# A helical minibinder against a Crinkler effector domain

A tyrosine on a loop of the target lies against two helices of a 74-residue minibinder. That target is a Crinkler effector protein N-terminal domain-containing protein from Rhizophagus irregularis.

Target sequence: MDDEIMDDEIILNCIVKESPGTIFQVSINKKKSIYKLKKEIKKELSDAFQNIDPIGIKLWSVQLRQNDSRLTQLRNYSASEVDNLGKEAQYSTFEVGEYFNTNVRDNIHVIVQGRRISLQQLMNSE

Starting binder: MSMAKKMIENFEEMIKAEDSYELMFLFLAEILKLYPELKKLGKEFIEVAKKEGKEALEKGIEKILKKVEEIEKQ

All structures and binding effects here are computed, and none has been tested experimentally. Each candidate is made from and compared with the reference, the best design so far. Substitutions are always in the binder.

## The central helices and the target's Y91 loop

Q: What does M14I+E22P do to the starting design?

A: It comes out behind in the prediction. In helix 1, M14 rested against target S33, Y35 and T93, while E22 in helix 2 sat near the like-charged target D53. Proline removes that charge but constrains the backbone. The candidate cannot be placed reliably, so the cause is unclear.

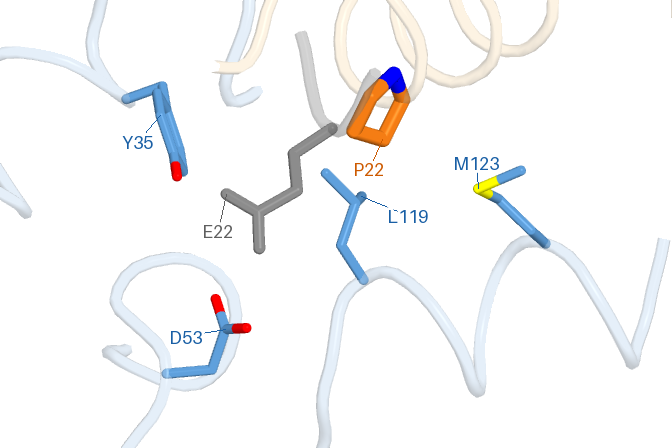
E22P is shown with the old side chain gray, the new one orange, and target Y35, D53, L119 and M123 blue. These views use one predicted model apiece and draw its polar contacts as dashes; the description keeps to bonds found in a majority of the models.

Q: How about E22P+L34P?

A: This is a far poorer predicted binder, with no dependable pose. Binder L34 only grazed target Y91, so two prolines may do more harm by distorting helix 2 than by removing contacts.

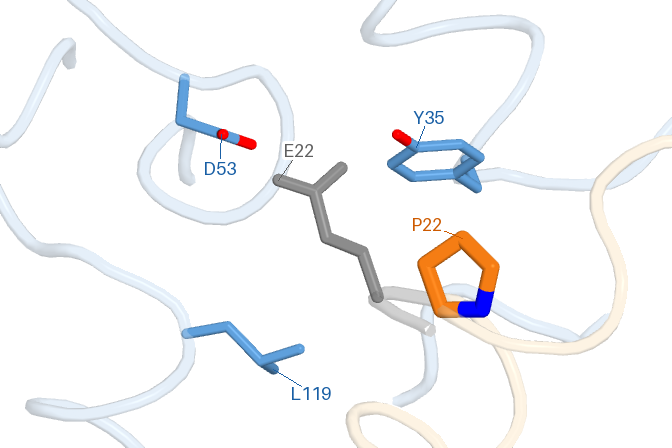
E22P is shown with target Y35, D53 and L119.

Q: What follows from E18D+L34I?

A: Predicted binding is essentially unchanged, and the reference stays. The shorter acid in helix 1 keeps the salt bridge to target K39, and isoleucine brushes target Y91 as leucine did.

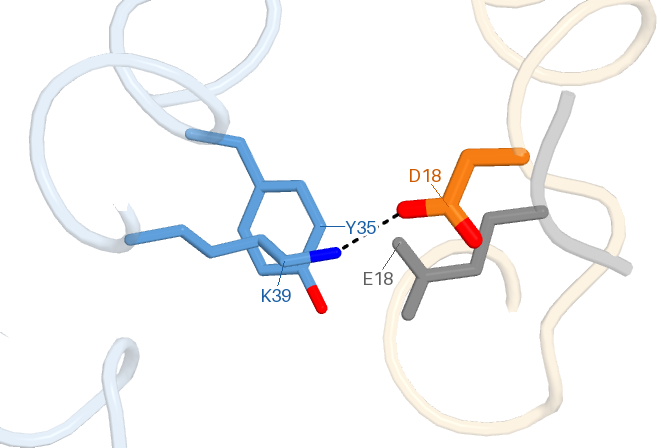
E18D appears with target Y35 and K39.

Q: How does helix 2 take L23M+E30V?

A: The pair is computed to be strongly unfavorable. L23 lay against target Y35, while E30 touched target Y91 and S92 and hydrogen-bonded to S92 and T93, including their backbone. Valine's side chain cannot make those bonds, a plausible cause, though the new pose is uncertain.

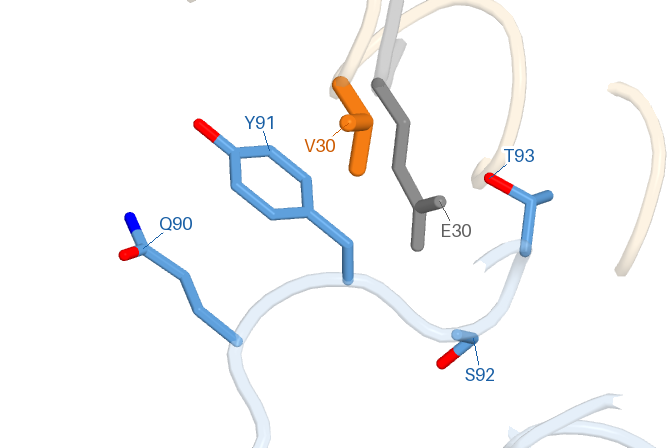
E30V is overlaid on the earlier pose beside target Q90, Y91, S92 and T93.

Q: And E18M+E30Q?

A: It falls far behind in the prediction, without a trustworthy pose. Methionine cannot form the salt bridge to target K39. Glutamine keeps the size of E30 but lacks the charge that may suit the target loop's backbone. Either loss could matter.

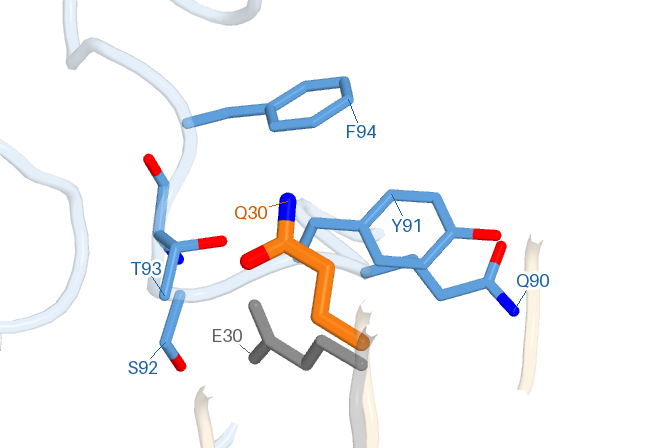
E30Q is overlaid on the earlier pose beside target Q90 through F94.

Q: What happens with L26P+K33Y?

A: Affinity is expected to drop sharply. L26 nestled among target Y35, I55 and S92, and K33 leaned on target Y91. No reliable complex emerges, but a proline within helix 2 could disrupt both backbone and packing.

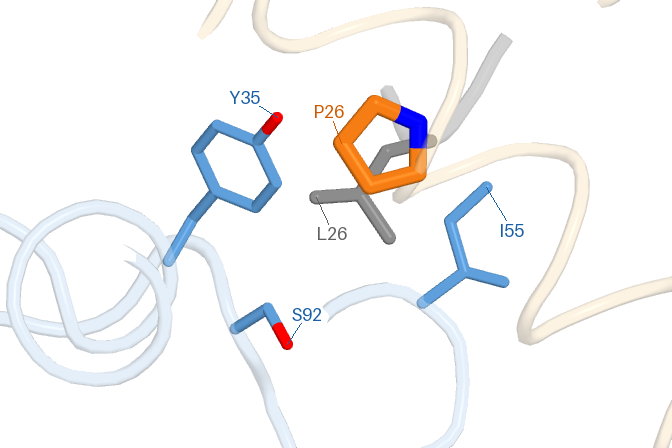
L26P is shown with target Y35, I55 and S92.

Q: Where does E18W+K33Q land?

A: It lands far behind in the prediction. Bulky, neutral tryptophan cannot pair with target K39 as glutamate did, and glutamine replaces the lysine lying on target Y91. With the pose unresolved, their effects cannot be separated.

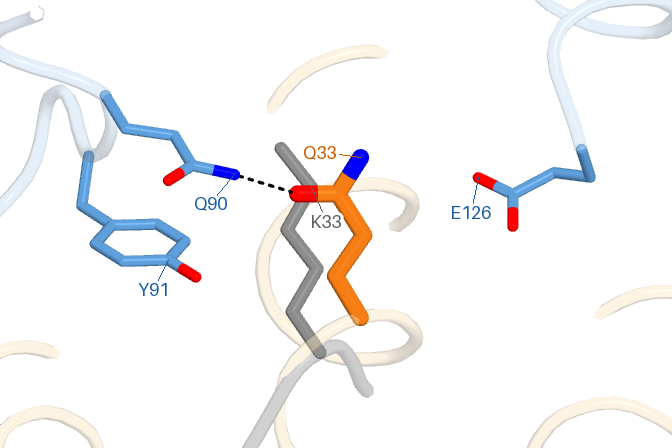
K33Q appears with target Q90, Y91 and E126.

## Helix 1 and target T93 to E95

Q: What does E13R do on its own?

A: It is expected to enhance affinity and becomes the reference. E13 had no stable partner, whereas arginine forms a salt bridge with target E95, suggesting a benefit from opposite charges. The pose also shifts: binder K6, F11 and M14 gain contacts with target F94, T93 and E95, respectively, while M14 leaves target Y35, F25 leaves target M123, and N10 loses its hydrogen bond to target T93.

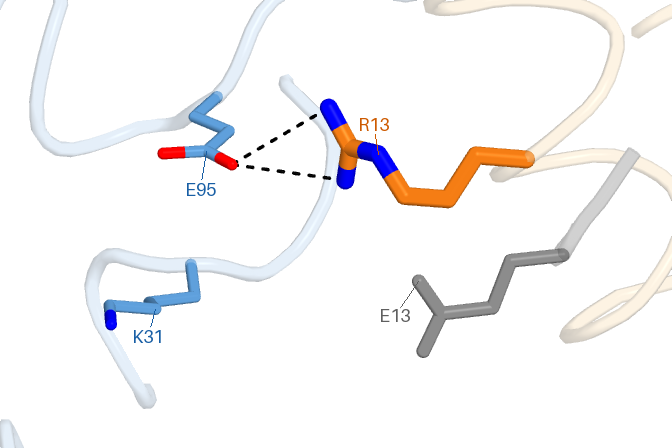
E13R is shown with target K31 and E95.

Q: With R13 in place, what about M7F?

A: The result is a poorer predicted binder. Phenylalanine meets target Y91 and F94 as methionine did, but binder N10, F11 and M14 lose their packing against target T93, even as E30 gains a hydrogen bond there. The rigid ring may displace helix 1.

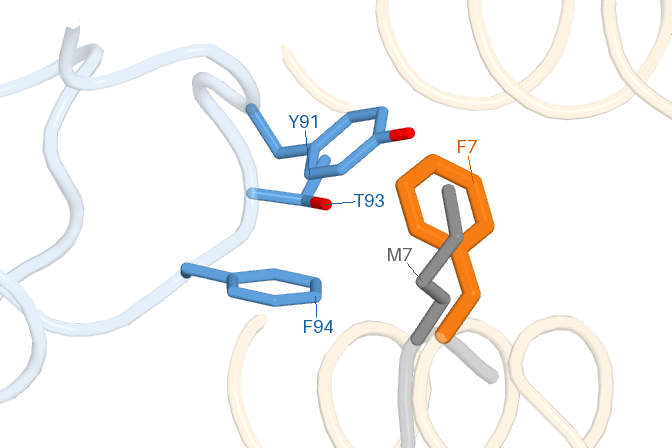
M7F appears with target Y91, T93 and F94.

## The target's C-terminal end and the central face

Q: How does K33Q+K50Y fare?

A: It comes out ahead in the prediction, and both substitutions are carried forward. K33 by now only skimmed target E126, and glutamine has no lasting contact. In helix 3, tyrosine reaches target Q120 where K50 had no regular partner. Binder E22 also gains a salt bridge to target K39, L26 meets target P54, and binder K39 meets target M123. The added packing may help, but neither substitution is isolated.

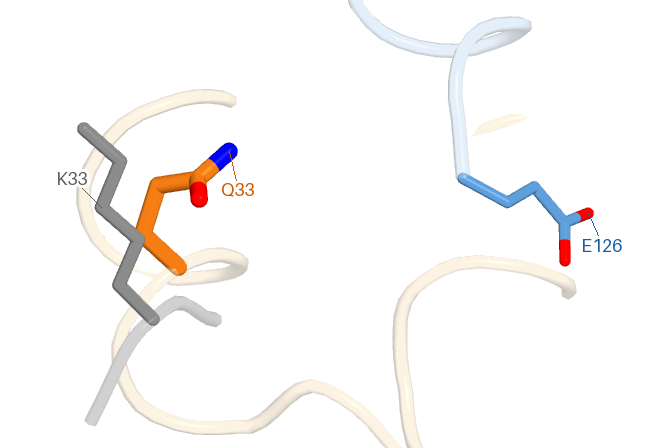
K33Q is shown with target E126.

Q: What comes of M14I+E22I?

A: It is computed to be unfavorable. I14 keeps target S33 but loses the methionine's contacts with T93 and E95. I22 still touches target Y35 but gives up the hydrogen bond to it, the contact with target P54 and the salt bridge to target K39. Isoleucine seems to lack reach at one site and polarity at the other.

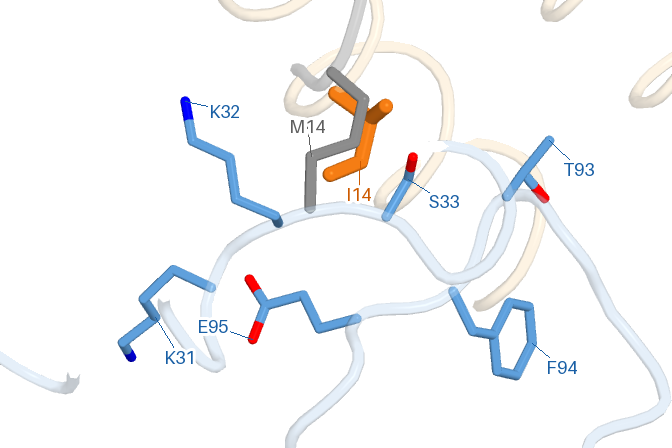
M14I appears with target residues including S33, T93 and E95.

Q: And M7F+N10R, both in helix 1?

A: Predicted binding is much weaker, with no well-defined pose. M7 lay on target Y91 and F94, and N10 on target T93 and F94. Two larger side chains may crowd this loop.

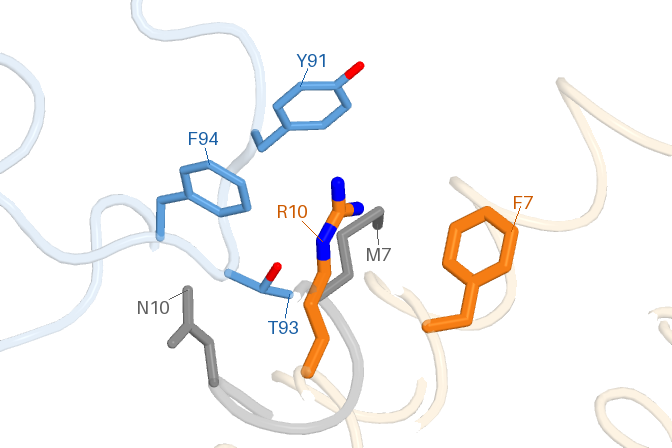
N10R and M7F are shown with target Y91, T93 and F94.

Q: What does K39R do in the binder's helix 3?

A: The prediction is about level, so lysine stays. Arginine keeps the contact with target M123 and adds a salt bridge to target E126. A charge pair at the chain's end, probably mobile and exposed, may be worth little.

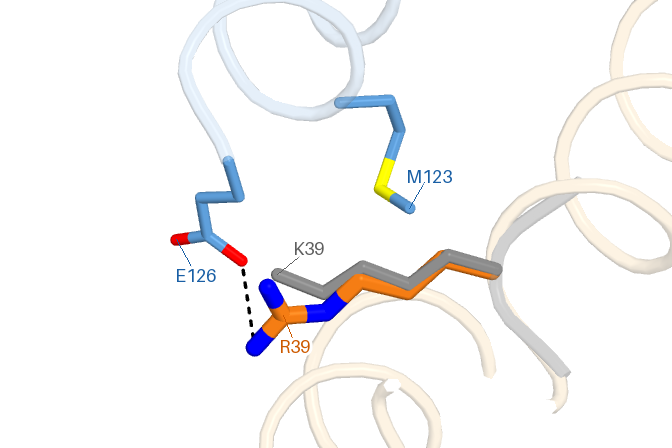
K39R appears with target M123 and E126.

Q: How does L26I+Y50K compare?

A: It is expected to reduce affinity. Isoleucine retains target Y35 and I55 but loses P54 and S92, and lysine scarcely reaches target Q120, where tyrosine packed. Helix 1 also loses contacts with target Y91 and T93, so the cost may be spread out.

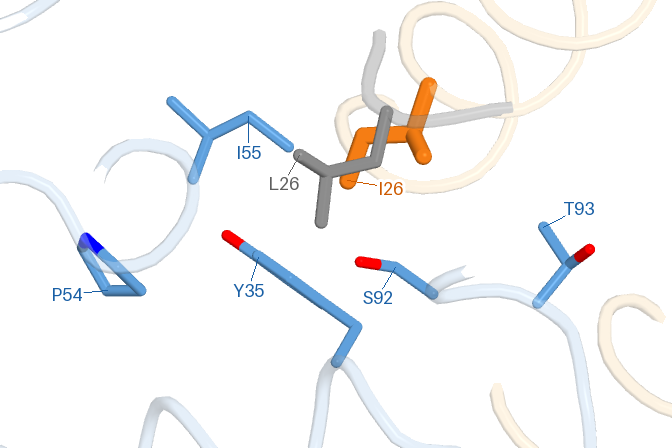
L26I is shown with target Y35, P54, I55, S92 and T93.

## Helices 1 and 2 around target Y35 and Y91

Q: What is the effect of K6E+E30L?

A: This candidate is a much poorer predicted binder. K6 touched target F94 and paired with target E98, which glutamate would be expected to repel. Leucine cannot reproduce the hydrogen bonding of E30 to target S92. Both explanations are tentative, since the new pose is unreliable.

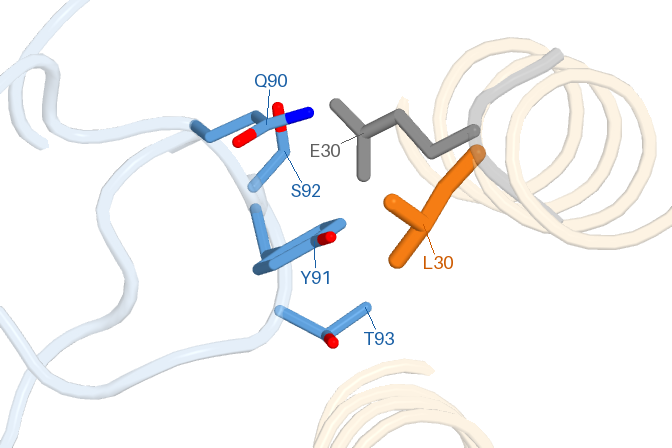
E30L is overlaid on the earlier pose beside target Q90, Y91, S92 and T93.

Q: What about L32M+L34Y in helix 2?

A: It is computed to be roughly neutral and is not kept. Methionine rests on target M123 as leucine did, and position 34 still only grazes target Y91. Binder E18 loses a hydrogen bond to the target S33 backbone, and binder K39 leaves target M123, with no evident net cost.

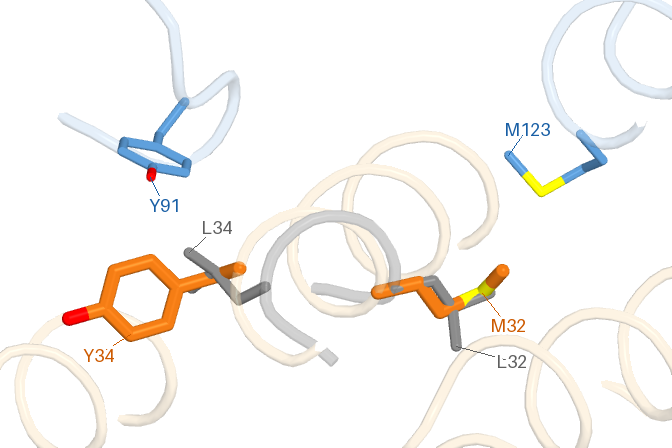
L32M and L34Y appear with target Y91 and M123.

Q: What does E22I do alone?

A: It comes out far behind in the prediction. Of glutamate's contacts, only packing against target Y35 survives, while binder S20 also loses Y35 and L26 loses target P54. E22 probably organizes this polar patch. The contacts do not explain why the penalty was smaller alongside M14I.

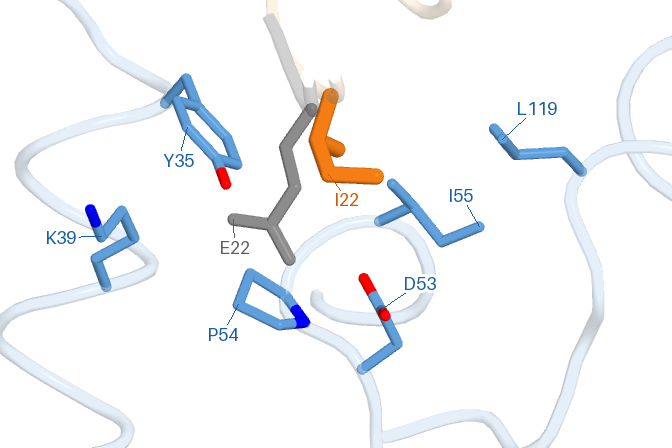
E22I is shown with target residues including Y35, K39, D53 and P54.

Q: How does M3L+L26I turn out?

A: It is a better predicted binder and becomes the reference. Early in helix 1, L3 keeps target Y91 but drops F94, while I26 keeps target Y35 and I55 but drops P54 and S92. These contacts do not account for the gain. Since L26I also appeared in a losing pair, its own contribution is unknown.

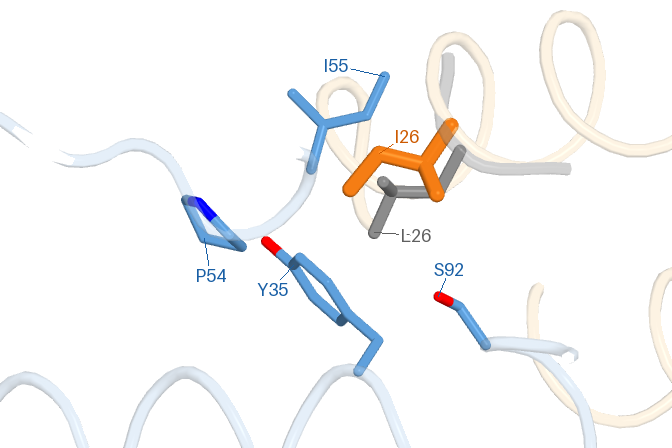
L26I appears with target Y35, P54, I55 and S92.

Q: What does M7F+Y50K do to this reference?

A: It is expected to reduce affinity greatly. F7 retains target Y91 and F94, and position 50 trades a glancing contact with target L119 for one with Q120. Despite gains elsewhere, binder N10 and F11 leave target T93 and M14 leaves target S33, again suggesting that phenylalanine unsettles helix 1.

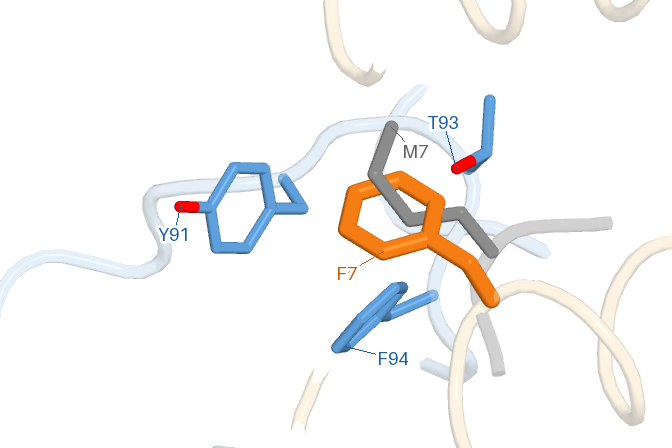
M7F is shown with target Y91, T93 and F94.

## The whole interface

The best design carries M3L+E13R+L26I+K33Q+K50Y. It comes out far ahead of the start in the prediction, with a confidently modeled interface.

Final binder: MSLAKKMIENFERMIKAEDSYELMFIFLAEILQLYPELKKLGKEFIEVAYKEGKEALEKGIEKILKKVEEIEKQ

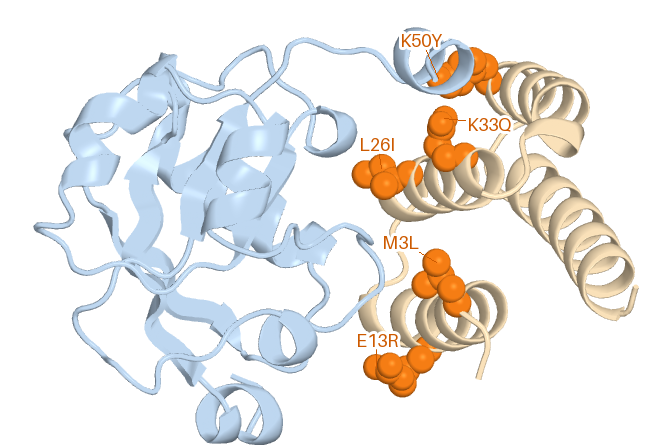
The final complex shows the target in pale blue and the binder in pale orange, with side chains that differ from the start as orange spheres.

Along binder helix 1, the predictions favor arginine at 13 facing target E95, the only gain traced to a single substitution. They prefer flexible methionine to phenylalanine at 7, against target Y91 and F94. Paired substitutions suggest, less directly, keeping a positive charge at 6, a modest side chain at 10, methionine at 14 and an acid at 18.

On helix 2, the predictions favor glutamate at 22, hydrogen-bonded to target Y35, and at 30, hydrogen-bonded to target S92, although E30 was never changed alone. Position 26 suits an aliphatic side chain against target Y35 and I55. Leucine at 3 and tyrosine at 50 belong to favorable pairs, without separate evidence for either.

The predictions argue against prolines in helix 2, extra bulk at 7, and nonpolar replacements for the acids at binder positions 18, 22 and 30.